Biochemist: What surface does this nanobody cover on its target, a bacterial RelE/ParE family toxin of a type II toxin-antitoxin system? Both chains are numbered sequentially, without antibody numbering.

Target: MIKSFRDQETQKVFSRQRSRKLPPDIQQVAYRKLRMLSNAQTLADLRIPPANRLEKLAGDRAGQYSIRINDQWRICFEWHDGGAYKVEIVDYH

Starting nanobody: QVQLVESGGALVQPGGSLRLSCAASGFTDDDLILRWYRQAPGKEREWVAGMHLKLREASYEDSVKGRFTISRDDARNTVYLQMNSLKPEDTAVYYCNVRDQDTYWGQGTQVTVSS

A model of the two together, with the target as the first chain:
Amino acid sequence: MIKSFRDQETQKVFSRQRSRKLPPDIQQVAYRKLRMLSNAQTLADLRIPPANRLEKLAGDRAGQYSIRINDQWRICFEWHDGGAYKVEIVDYH
Amino acid sequence: QVQLVESGGALVQPGGSLRLSCAASGFTDDDLILRWYRQAPGKEREWVAGMHLKLREASYEDSVKGRFTISRDDARNTVYLQMNSLKPEDTAVYYCNVRDQDTYWGQGTQVTVSS
């Protein structure tokens, strides 16, 4: 379950509303990944499919995880209590 | 109403093969992940394999990699788990599972690997 979003643009994409601030070419895939995140029961569920490349983040984002939208964009989130918190679409150029 | 029905469980000798089926109906779309779980007596239910139905991308637990394969038959709305080189450790009740807002389980099918 997604319990919270970090920003309005990520929430718009999950609500199937177009974001004018995010690139249009990532929004369909971002929605698919957000749906996977919403339907996950455990963190391990996000290793399916393998293309998610579930990663525990370090440095400034220590305590977060990410799954990939593509080579540049990711969804970052915190995971606890069977849910995803502060979910955010992030430019990882 | 989402419904999942497993079948194909049987008694088989070590080294044998079985194909389990999960008949799935009532979904509005196939942008979902179907998972196989198993539960041996006295143990917790464990994940075995999963497939994103639309993308047809599959992942497997380490102990079954190379022996088990998930496939999907669109014409029959059925997902299969092909189990080869079966071992006594594979003895369990096998369940298929889907989650989309709610969690859906089948009733399970018994697989027994014994001489």

Structural biologist: A patch of helix and loop, running from the target's basic Arg32 and Arg35, past polar Asn39 and Gln41 and acidic Asp45, to nonpolar Ile48 and Pro49. The structures, and every verdict on binding, are computed rather than measured.

Biochemist: In the opening round, are His52 to Leu in CDR2 and Asp100 to His in CDR3 bad news for binding?

Structural biologist: Yes, very bad news in the prediction. No reliable pose emerges. His52 only grazed the target, whereas Asp100 formed a salt bridge with target Arg35, which histidine is unlikely to replace.

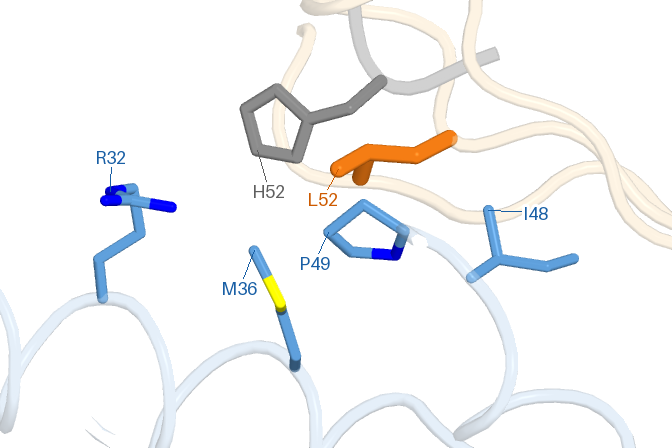
His52 to Leu near target Arg32, Met36, Ile48 and Pro49, with the old side chain gray, the new one orange and target residues blue. In every panel, a dashed line is a polar contact in that particular model; only those that persist from model to model count as bonds in the text.

Biochemist: Does Arg35 to Lys in the binder's CDR1, with Asp100 to His, compromise binding?

Structural biologist: Yes, it is predicted to. The binder's Arg35 lay against target Asp45, and lysine keeps its charge, yet the pose becomes uncertain. Both rounds remove Asp100, making that loss a suspect.

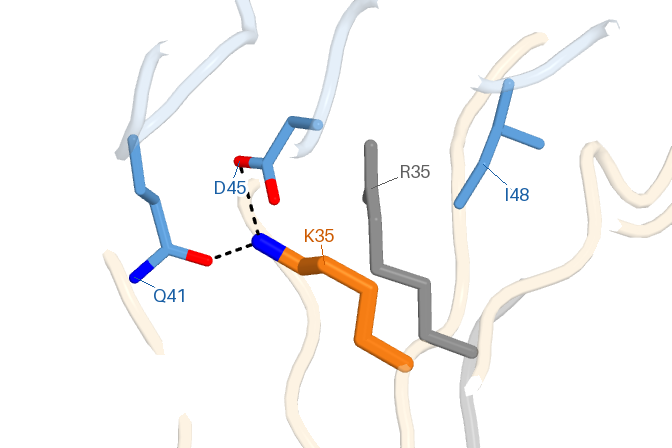
Binder Arg35 to Lys near target Gln41, Asp45 and Ile48.

Biochemist: Give a verdict on Asp31 to Thr in CDR1 with His52 to Tyr: tighter, looser or the same?

Structural biologist: Much looser, as modelled. Threonine cannot keep Asp31's salt bridge to target Arg32, and tyrosine adds bulk. Without a dependable pose, I cannot divide the blame.

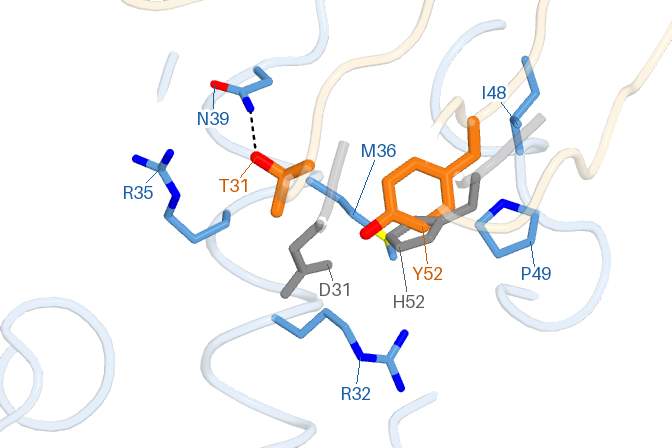
Asp31 to Thr and His52 to Tyr near target Arg32, Arg35, Met36 and Ile48.

Biochemist: Say whether Asp31 to Glu with Arg35 to Lys hurts or helps the binder.

Structural biologist: It helps predicted binding, and this becomes the parent sequence, the best so far and the base for further mutations. The pose shifts. The longer Glu31 bridges to both target Arg32 and Arg35, packs against Met36 and makes a backbone hydrogen bond to Asn39. Lys35 gains a salt bridge with target Asp45, and the binder's Lys54 moves away from the like-charged target Arg32. Better charge pairing probably outweighs some lost packing.

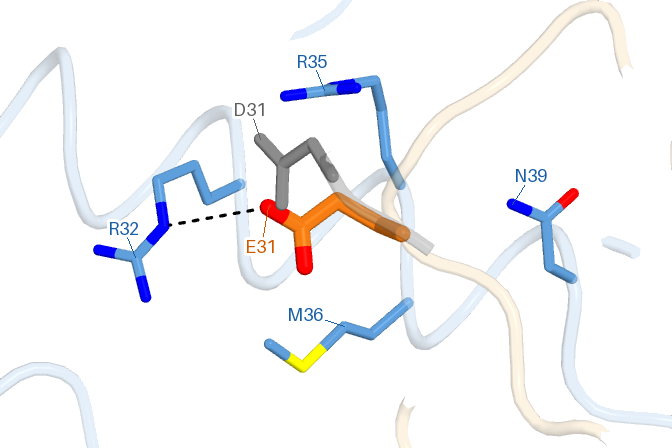
Asp31 to Glu near target Arg32, Arg35, Met36 and Asn39.

Biochemist: Were the binder to carry Gln101 to Gly in CDR3, how would it fare?

Structural biologist: Likely better than the parent sequence, by the prediction, so it is kept. Both residues merely brush target Met1 and Asn39, so contacts don't explain the gain. Glycine may let the loop bend more comfortably.

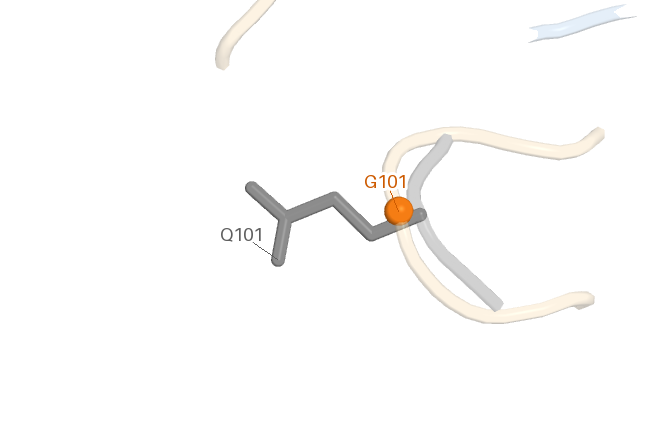
Gln101 to Gly, with no target residue close enough to be drawn.

Biochemist: Are Ile33 to Pro in CDR1 and Thr103 to Ser in CDR3 bad news?

Structural biologist: No, a large predicted gain, and both are carried forward. Proline rests on target Ile48 as isoleucine did, perhaps stiffening the loop. Ser103 hydrogen-bonds to target Gln41, which threonine was by now hardly reaching, and framework Tyr37 engages target Gln41 and Thr42. CDR1 gives up some contacts with target Arg35 and Asn39. Neither mutation can claim the credit alone.

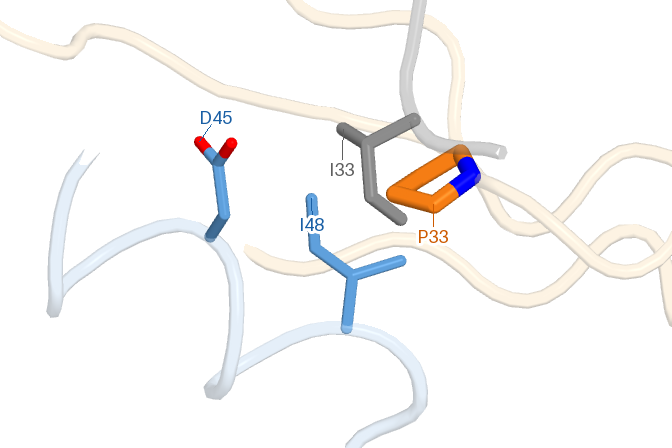
Ile33 to Pro near target Asp45 and Ile48.

Biochemist: Does Gly50 to Tyr in CDR2, with Gly101 to Leu, compromise binding?

Structural biologist: Yes, severely in the model. No convincing pose remains. Gly50 sat just beside target Ile48, and Gly101's backbone had come to hydrogen-bond with target Asn39. A large side chain at either site might crowd the interface.

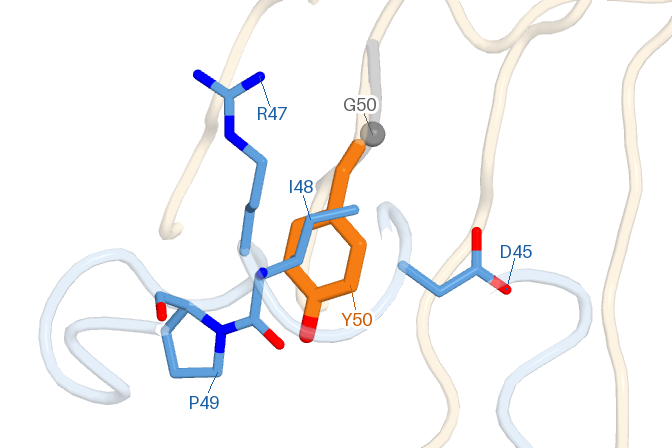
Gly50 to Tyr, laid onto the earlier design's pose, near target Asp45, Arg47, Ile48 and Pro49.

Biochemist: What is the verdict on Asp29 to Asn in CDR1 with Ser103 to Thr?

Structural biologist: Predicted binding is far looser. Neutral Asn29 loses the salt bridge to target Arg35. Thr103 still hydrogen-bonds to target Gln41 and packs against it, though Tyr37's packing there goes. The lost charge looks the likelier cause.

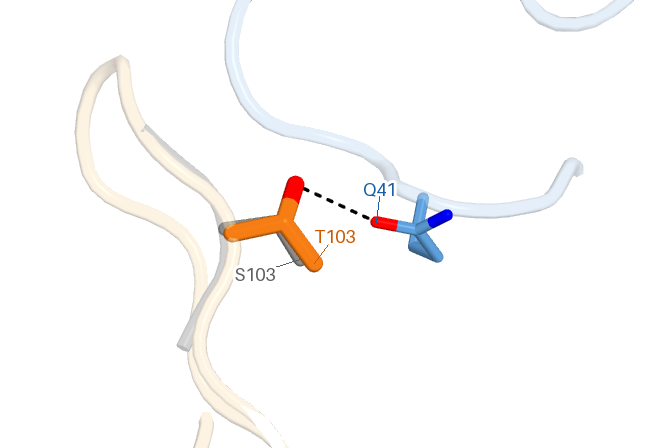
Ser103 to Thr beside target Gln41.

Biochemist: Does Asn97 to Asp in CDR3 hurt or help?

Structural biologist: It hurts predicted binding greatly. Asn97 scarcely met target Gln41, yet this lone mutation leaves no trustworthy pose. The contacts don't explain that, but burying an unpaired charge could.

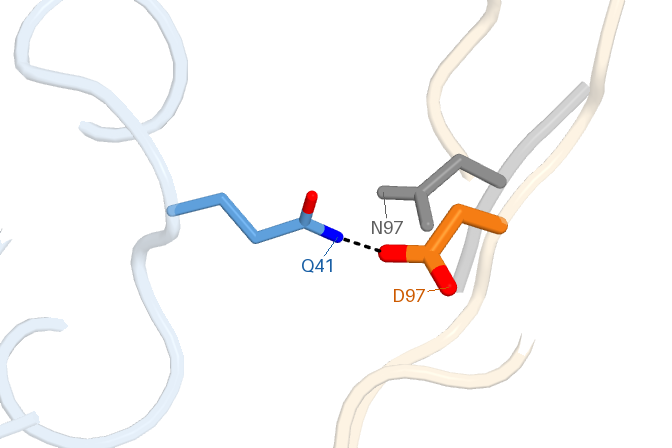
Asn97 to Asp beside target Gln41.

Biochemist: How would the binder fare with Glu31 to Asp and Lys35 to Arg?

Structural biologist: It is expected to fare far worse. Asp31 forms a salt bridge with target Arg32, where Glu31 now only packed, and the binder's Arg35 keeps the bridge to target Asp45. But Lys35's packing on target Ile48 goes, as does Leu32's on Asn39 and His52's on Pro49. Fit seems to matter beyond charge.

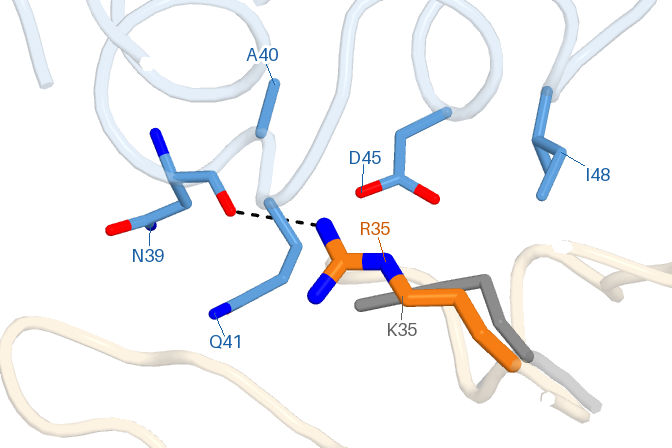
Binder Lys35 to Arg near target Asn39, Gln41, Asp45 and Ile48.

Biochemist: Is Ser59 to Ala in CDR2, with Gly101 to Leu, bad news?

Structural biologist: Yes, the prediction is worse. Alanine still lies against target Arg47 but lacks the hydroxyl that bonded to its backbone. Leu101 keeps the backbone bond to target Asn39, while Glu31 slips off target Arg32. Either mutation could contribute.

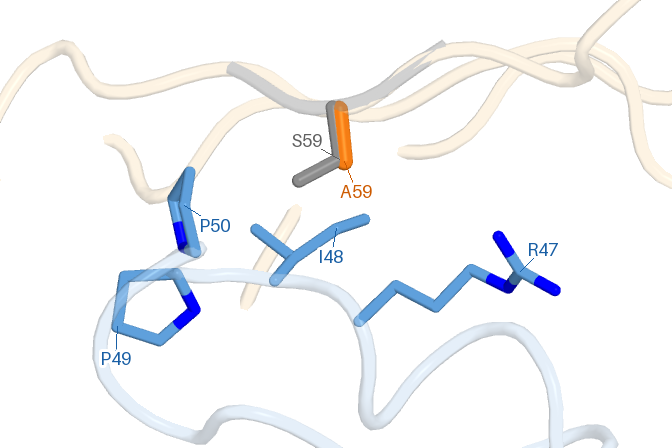
Ser59 to Ala near target Arg47, Ile48, Pro49 and Pro50.

Biochemist: Do Leu32 to Tyr in CDR1 and Ser103 to Asp compromise binding?

Structural biologist: Yes, heavily, as computed. Leucine nestled against target Arg35, Met36 and Asn39. Tyrosine hydrogen-bonds to that arginine but keeps only the Asn39 packing, and Asp100's salt bridge disappears. Asp103 also loses serine's bond to target Gln41, so both sites suffer.

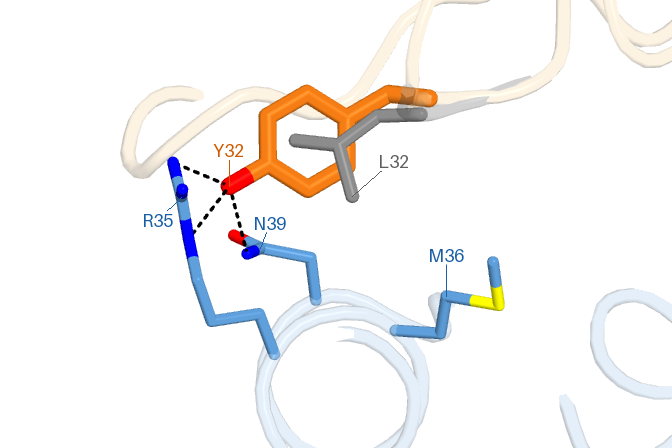
Leu32 to Tyr near target Arg35, Met36 and Asn39.

Biochemist: Tighter, looser or the same with Gly50 to Val and Asn97 to Tyr?

Structural biologist: Far looser, in the prediction. The binder finds no settled placement. Both original residues lay at the edge of contact, near target Ile48 and Gln41 respectively, and there may be no room for more bulk.

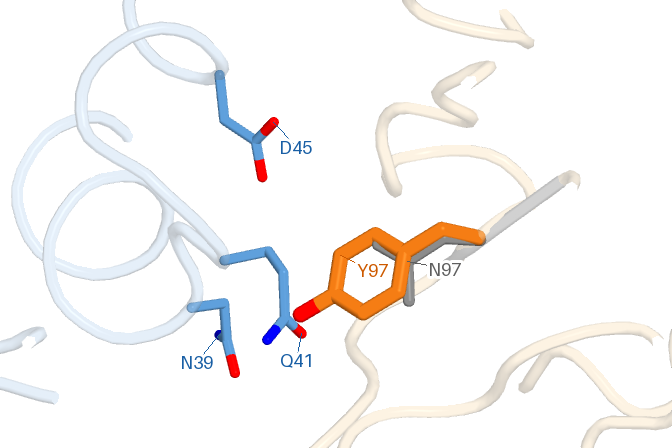
Asn97 to Tyr, laid onto the earlier design's pose, near target Asn39, Gln41 and Asp45.

Biochemist: Do His52 to Arg and Arg56 to Gly, both in CDR2, hurt or help?

Structural biologist: They hurt modelled binding badly, leaving the pose in doubt. His52's ring lay against target Pro49, a surface that may not suit a long, charged arginine. Arg56 had no lasting target contact, but glycine could loosen the loop.

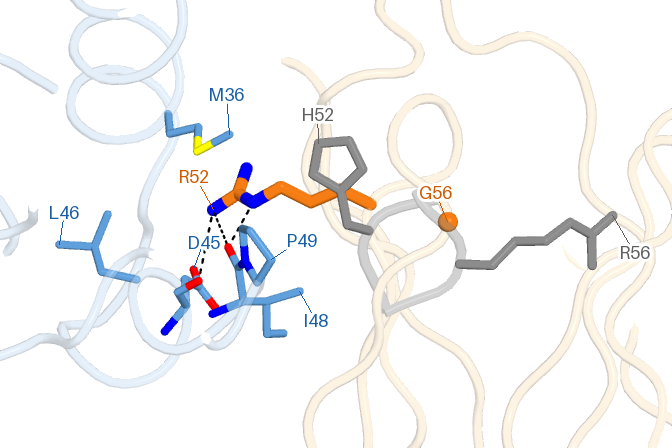
His52 to Arg and Arg56 to Gly near target Met36, Asp45, Ile48 and Pro49.

Biochemist: How would it fare carrying Glu57 to Trp in CDR2 and Gly101 to Tyr?

Structural biologist: Far worse, the model suggests. Tryptophan packs against target Pro49, which glutamate only skimmed, but His52 and Leu55 lose their hold there. Tyr101 forfeits the backbone bond to target Asn39. The new rings apparently disrupt more than they add.

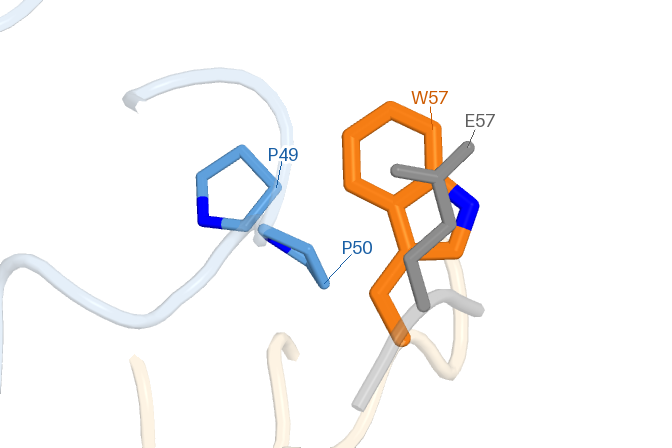
Glu57 to Trp near target Pro49 and Pro50.

Biochemist: Are Gly50 to Asn and Leu55 to Glu, both in CDR2, bad news?

Structural biologist: Yes, a large predicted loss. Asn50 gains a hydrogen bond to target Asp45, but Glu55 puts a charge against nonpolar target Ile48 and Pro49, where leucine had covered the proline. The pose shifts, taking Glu31, Leu32 and Pro33 off their former packing partners.

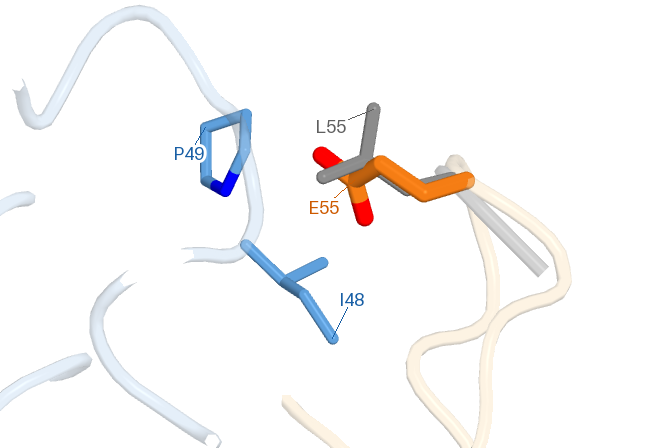
Leu55 to Glu, with the old binder laid onto the new pose, near target Ile48 and Pro49.

Biochemist: Which design comes out best, and what does this target want?

Structural biologist: The one carrying Glu31, Pro33, Lys35, Gly101 and Ser103. It has a confidently modelled interface and is predicted to bind far better than the start.

Final nanobody: QVQLVESGGALVQPGGSLRLSCAASGFTDDELPLKWYRQAPGKEREWVAGMHLKLREASYEDSVKGRFTISRDDARNTVYLQMNSLKPEDTAVYYCNVRDGDSYWGQGTQVTVSS

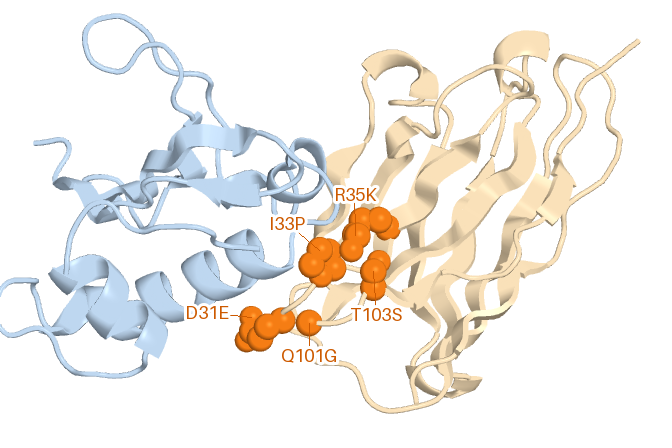
The whole final complex, target pale blue and binder pale orange, with side chains that differ from the start as orange spheres.

Structural biologist: The predictions favor complementary charges: the binder's Asp29 and Asp100 for target Arg35, Asp62 for target Arg47, and Lys35 for target Asp45, with Glu31 lying against target Arg32. They favor snug packing, with Leu32 at target Met36, Pro33 and framework Trp47 on Ile48, and His52 and Leu55 on Pro49. Hydroxyls on Tyr37, Ser59 and Ser103 suit target Thr42, the Arg47 backbone and Gln41 respectively, while Arg99 packs against target Asn39 and Gln41.

They also favor keeping glycine at binder positions 50 and 101 and neutral asparagine at 97. They weigh against removing the acids that face target Arg35, putting charge against target Pro49, and adding bulky rings, though most of those warnings come from paired mutations.